Side-chain requirements of a minibinder for a DUF3168 domain-containing protein

The target, a DUF3168 domain-containing protein from Alphaproteobacteria, is represented by this sequence: MIDASLDLQKALRARLVASTEVLGQVPAAHILDRNSRPEVFPCILIGESQSLAGAGLSRIRQELHSDLHIWAEEPGLAISKTIAGAIRAALGEGPWSLDHHHVADLYIQQVRFLRDPDGIHSHGVMTLRAHLVEVS

The starting design is an 80-residue minibinder: RRRRRRFRLFVYPFSISPRTFRRFLRRLLRSLNRRIGKRNFMLTYRDDEDDNGRPRYEIYVWVAEDAVPRFRRIMRRLLQ

A model of the two together, with the target as the first chain:
Amino acid sequence: MIDASLDLQKALRARLVASTEVLGQVPAAHILDRNSRPEVFPCILIGESQSLAGAGLSRIRQELHSDLHIWAEEPGLAISKTIAGAIRAALGEGPWSLDHHHVADLYIQQVRFLRDPDGIHSHGVMTLRAHLVEVS
Amino acid sequence: RRRRRRFRLFVYPFSISPRTFRRFLRRLLRSLNRRIGKRNFMLTYRDDEDDNGRPRYEIYVWVAEDAVPRFRRIMRRLLQ
């Protein structure tokens, strides 16, 4: 069985690097699947997806929550908010093509904008919710 | 090669002055850096206002799963 989290993570990265609007804000080399502190700015880090037990559903249907982390160097939140807008547009650009799953639904559940205590960086967190169905 | 680390999110609201918040935040970061280490957490915050226009803060901490017991001990001590 192919891990739905990995399948989704791969598709998310592919969608973001294919978006001219996203690439206008964040270089492709800065769109990473790391679970660590950011090392380059601006960046988009694809966080760990968490599988929620389906609400009484079969094992072939899964609900995932995945966080996208936006980091930028700025005194406020404007750059992170601009990047979040580009991501929102990219995520809405038509159907998803995953290798081993069908996307029944994918949407942005929550967006939060935060400051790093260092006074230099902004931090956006976009929580995605995805309903996937295994097809292979 | 690379393995995904599991991080757990903790959120702490505070209704305190900006000066008190900055002091607490420095203590918290010093303790987390020393006892947990920079690679095992990420900390950011949001400022806001409560219903009366007084300062409000939310601290967001993502903590590596294996560091969660130490993190909880630190927070228990700092928040008592």

The site comprises a stretch of target sheet, including H69, W71, R112, L114, R115, H123 and V125, and the loops carrying R34 to P38 and D116 to D118. In the binder's second strand, Y45 pairs its backbone with target R115, while T44 nestles among target W71, L114, R115 and D116 and hydrogen-bonds to H123. Binder L43, together with L25 and L29 of the first helix, surrounds target P117. All structures, and all judgements of whether a change raises or lowers binding, are computed rather than measured. Each step makes substitutions in the best binder so far, called the working design.

In the variant with R2H, R3H and Y45W, predicted recognition of the target is poorer than in the working design. W45 keeps the backbone pairing with target R115 but loses the tyrosine's packing against R115 and P117, and neither loop histidine finds a steady partner. The binder shifts, perhaps to accommodate the larger ring, and the variant is dropped.

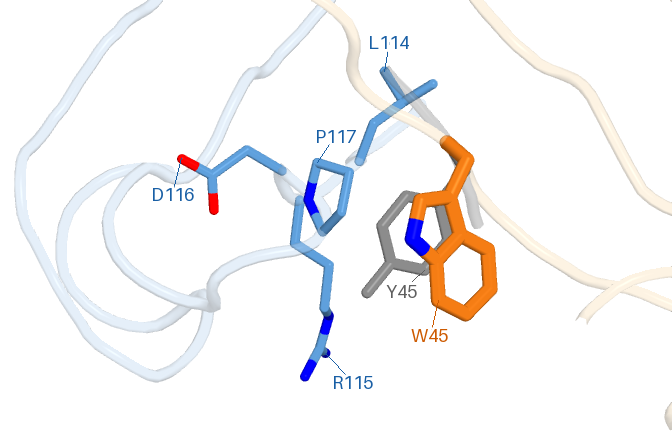
Y45W beside target L114 to P117, with the old side chain in gray, the new one in orange and target residues in blue. The close-ups each come from a single predicted structure, whose polar contacts are dashed; the description keeps to bonds found in a majority of the models.

Applied to the working design, R2W, R4I and L9R are predicted to disfavor binding. In the N-terminal loop, W2 gains contact with target R34, but I4 trades the arginine's hydrogen bonds to target Q9 and I46 for packing against D33 and E48. These acidic neighbours plausibly suit isoleucine poorly. R9, in the first strand, only grazes the target.

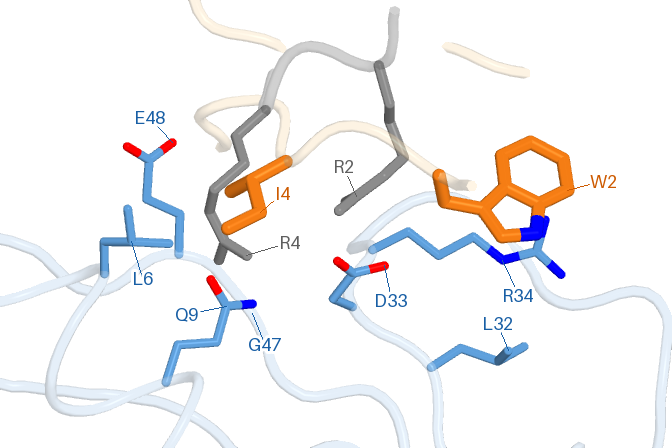
R4I and R2W near target Q9, D33, R34 and E48.

For binding to the target, M42R with W62Y is computed to be very harmful, and the binder can no longer be placed reliably. M42 originally rests against target R37, and third-strand W62 covers H69, H123 and V125. An arginine beside target R37 could be repelled, although the two substitutions cannot be separated.

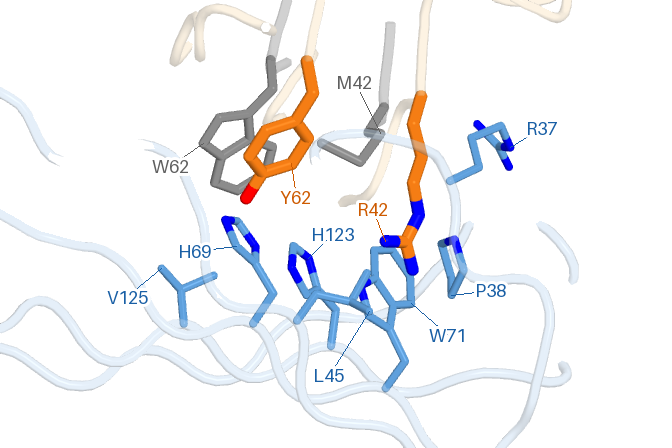
W62Y and M42R, laid onto the earlier pose, near target R37, H69, H123 and V125.

If L29Y and T44Y are made, binding is expected to be poorer. Y29 exchanges packing against target P117 for a hydrogen bond to D118. Y44 keeps the threonine's neighbours and also reaches target H121, but loses the hydrogen bond to H123. The new contacts apparently fail to repay these losses and others in the binder's N-terminal loop.

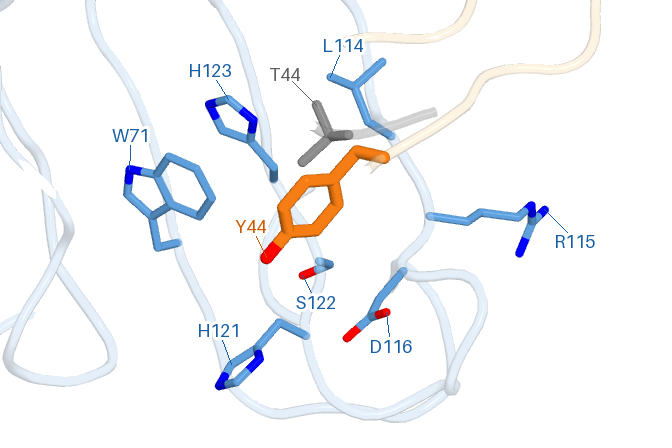
T44Y among target W71, L114, R115, D116, H121 and H123.

Following R4Y and K38F, the binder is predicted to bind more weakly. It adopts a different pose, in which loop residue F38 lies against target R61, A104, H131 and V133, whereas the lysine only brushes R37. Y4 loses the arginine's hydrogen bonds and scarcely reaches target H102.

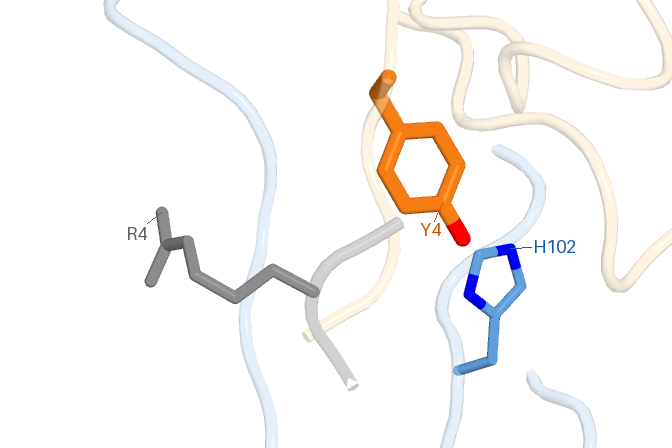
R4Y near target H102, with the old binder laid onto the new pose.

The computed change in binding for L9A with L25S is a decrease. Neither side chain at position 9 holds a steady contact. S25 hardly reaches target P117, and binder L29 also loses its hold there, suggesting that a small polar residue loosens the nonpolar cluster around the proline.

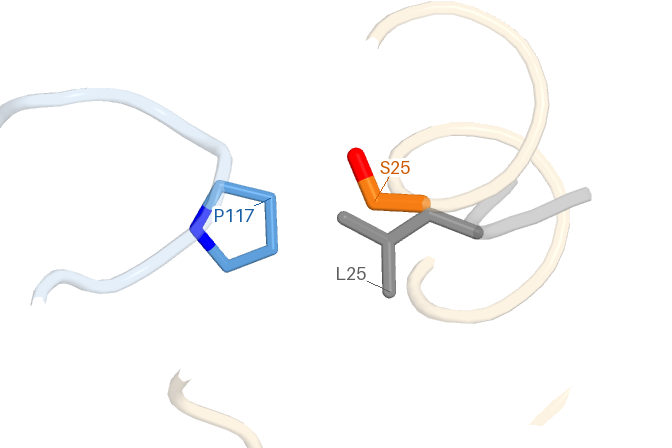
L25S beside target P117.

In the M42I and L43Y variant, modelled recognition is far poorer, and no dependable pose emerges. The original residues lie against target R37 and P117, respectively. Branching at 42 or a bulky ring at 43 might disturb the central strand, but there are no new contacts to confirm either.

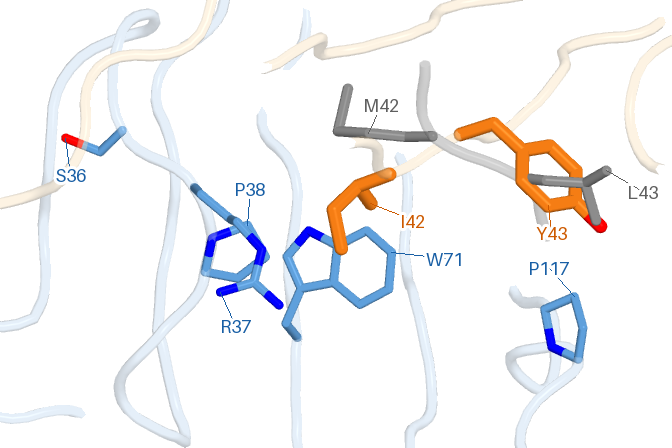
M42I and L43Y near target R37, P38, W71 and P117.

Applied to the working design, F7L and L43R strongly disfavor predicted binding, leaving the binder's position uncertain. First-strand F7 ordinarily touches target N35, and L43 touches P117. A charged side chain is probably a poor partner for the proline ring, though removing the phenylalanine may also matter.

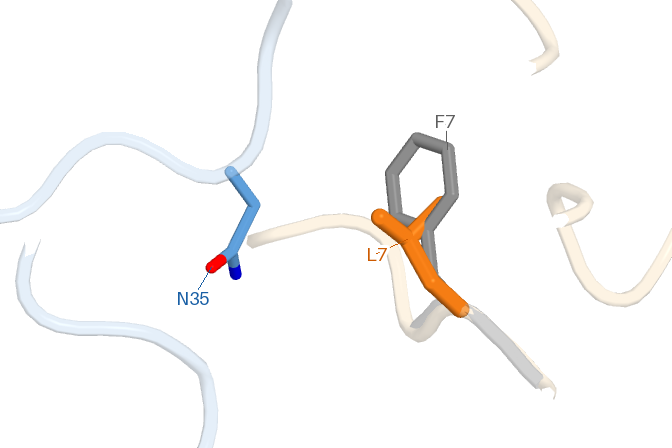
F7L, laid onto the earlier pose, beside target N35.

The combination of L25V, K38Y and L43K is predicted to be very harmful to binding, again without a reliable pose. K38 has little contact to lose, but both leucines meet target P117. Shortening one and charging the other could dismantle that packing.

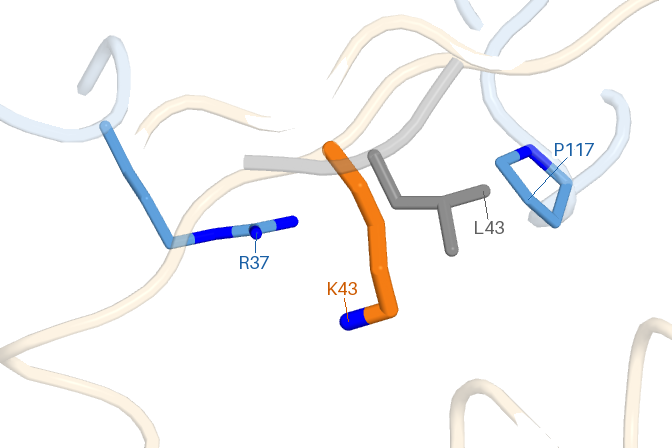
L43K, laid onto the earlier pose, with target R37 and P117.

If R4Y, K38E and L43F are made, binding is expected to be poorer. The binder settles into a different pose, where F43 leaves target P117 to pair its backbone with A104 and L106, and E38 forms a salt bridge with target R61. Y4 again gives up the arginine's hydrogen bonds for a glancing contact with target H102. The starting sequence remains the working design.

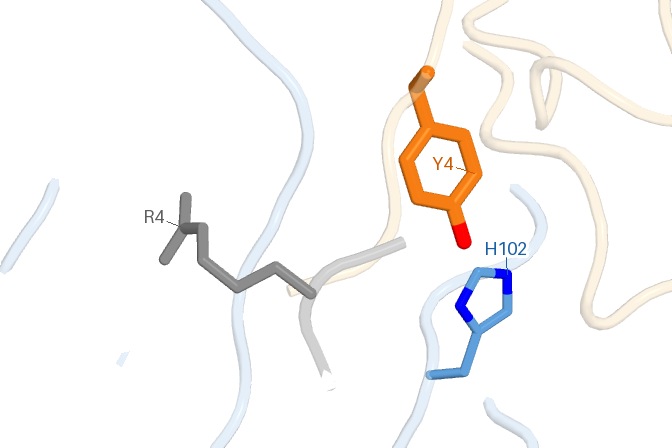
R4Y and target H102, with the old binder superimposed on the new pose.

Following R4H and L9H, the binder is predicted to bind more strongly, and both substitutions enter the working design. H4 leaves target Q9 and I46 to hydrogen-bond with R34 and lie against S36, while H9 lightly touches target D67 and H69, where leucine has no steady contact. The pose shifts, and binder F7 gains a backbone hydrogen bond with target N35 and packing against S36 and R37. A compact, largely neutral histidine may suit this arginine-bearing loop, although neither substitution is tested alone.

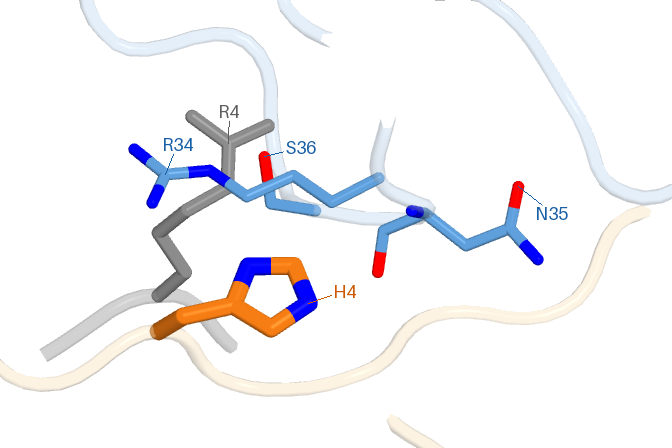
R4H beside target R34, N35 and S36, with the old binder laid onto the new pose.

For R39Q with E58L, the computed change in binding is a large decrease, with no trustworthy pose. In the working design, the backbone of loop residue R39 hydrogen-bonds to target R37, and third-strand E58 forms a salt bridge with target R112. Glutamine could keep a backbone bond, whereas leucine cannot keep a salt bridge, making E58L the likelier cause.

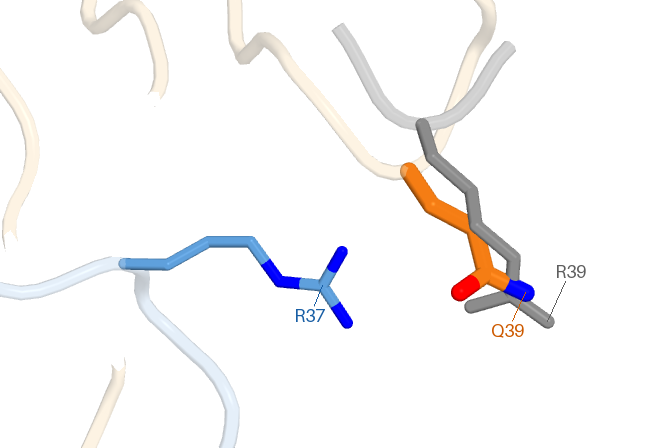
R39Q beside target R37.

In the R6K and L43F variant, predicted recognition is far poorer, and the binder finds no settled placement. Loop residue R6 normally pairs with target E48, and L43 rests on P117. Charge and hydrophobicity are respectively conserved, so shape may matter at one or both positions.

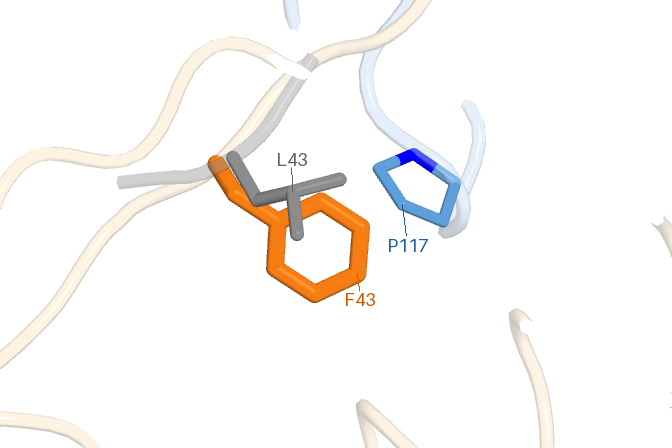
L43F beside target P117.

Applied to the working design, Y60H and W62F are predicted to favor binding, and both are kept. H60 retains the tyrosine's contact with target L114 but releases V125. F62 gives up the tryptophan's hydrogen bond to the backbone of target S36, yet extends its packing from H69 to W71 and H123. Binder H9 also closes onto target H69, suggesting that smaller rings let the two surfaces fit more closely.

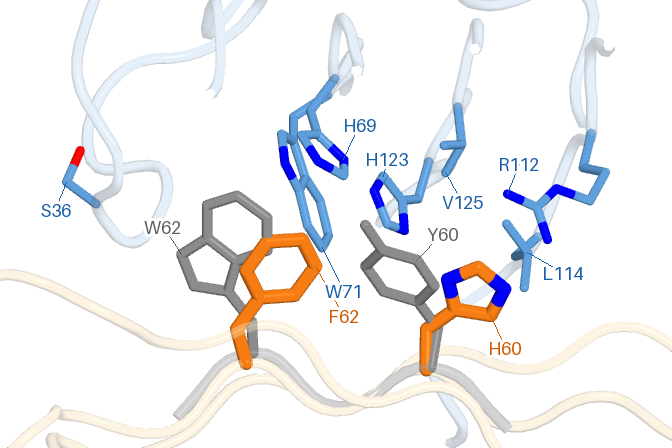
W62F and Y60H with target S36, H69, W71, L114, H123 and V125.

For binding, L29A, R39E and E58R together are computed to be very harmful, and no reliable complex results. Alanine shortens a side chain that meets target P117, and R39E reverses the charge of a residue whose backbone bonds to target R37. E58R replaces the partner of target R112 with a like charge, a plausible but unproven source of the loss.

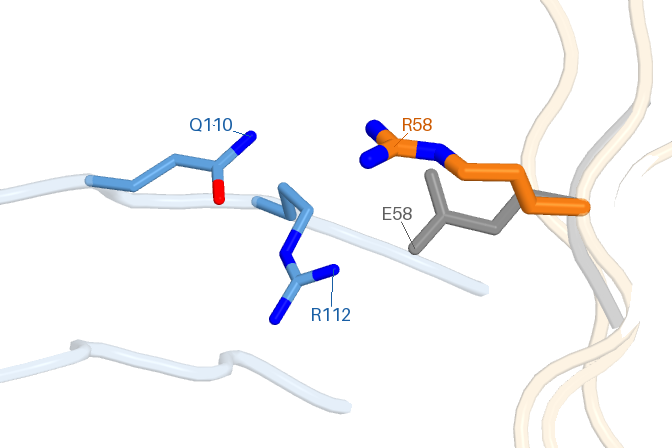
E58R, laid onto the earlier pose, near target Q110 and R112.

If S15K, L29H and F62M are made, binding is expected to be better, and all three are carried forward. Loop position 15 has no steady contact before or after, H29 touches target P117 as leucine does, and M62 keeps target H69 while releasing W71 and H123. Binder H9 gains target V125, and Y45 moves its packing from target P117 to R115 and D116. These exchanges do not clearly explain the gain.

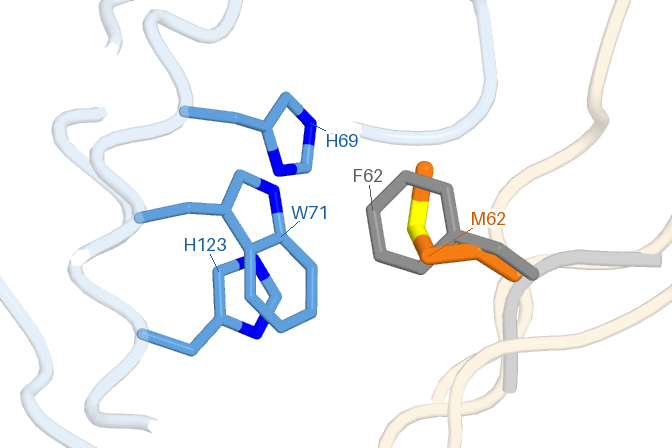
F62M with target H69, W71 and H123.

The best design overall carries R4H, L9H, S15K, L29H, Y60H and W62M, has a confidently modelled interface, and is predicted to bind far better than the start: RRRHRRFRHFVYPFKISPRTFRRFLRRLHRSLNRRIGKRNFMLTYRDDEDDNGRPRYEIHVMVAEDAVPRFRRIMRRLLQ

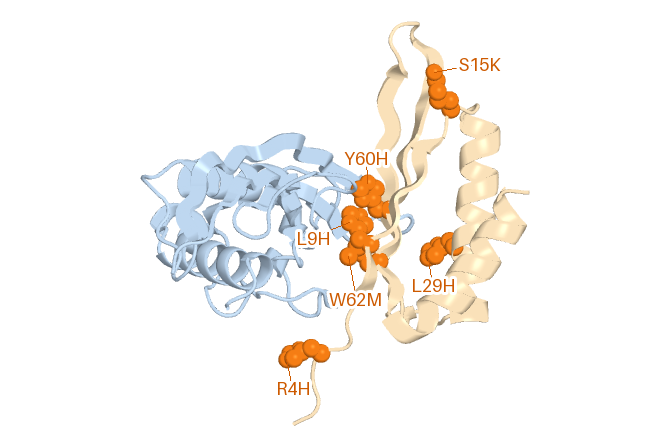
The final complex, with the target in pale blue, the binder in pale orange and side chains that differ from the start as orange spheres.

Because every step combines substitutions, preferences at single positions remain inferences. The predictions favor an interface built on the binder's second strand, with Y45 paired to target R115, a small hydroxyl-bearing T44 bonded to H123, and a flexible M42 against R37, P38 and W71. Around target P117 they favor leucine at binder positions 25 and 43, with histidine or leucine at 29. Every variant with a charged or aromatic residue at 43, or a smaller one at 25, fares worse, as do those that enlarge 44 or 45 or replace M42.

Around this core, the predictions favor histidine at binder position 4 and phenylalanine at 7 along the target's R34 to R37 loop, with salt bridges from binder R6 to target E48 and from binder E58 to target R112. Isoleucine or tyrosine at 4 and loss of the acid at 58 appear best avoided. Over the target's sheet, the favored side chains are of moderate size: histidine at 9 and 60, and methionine or phenylalanine in place of tryptophan at 62.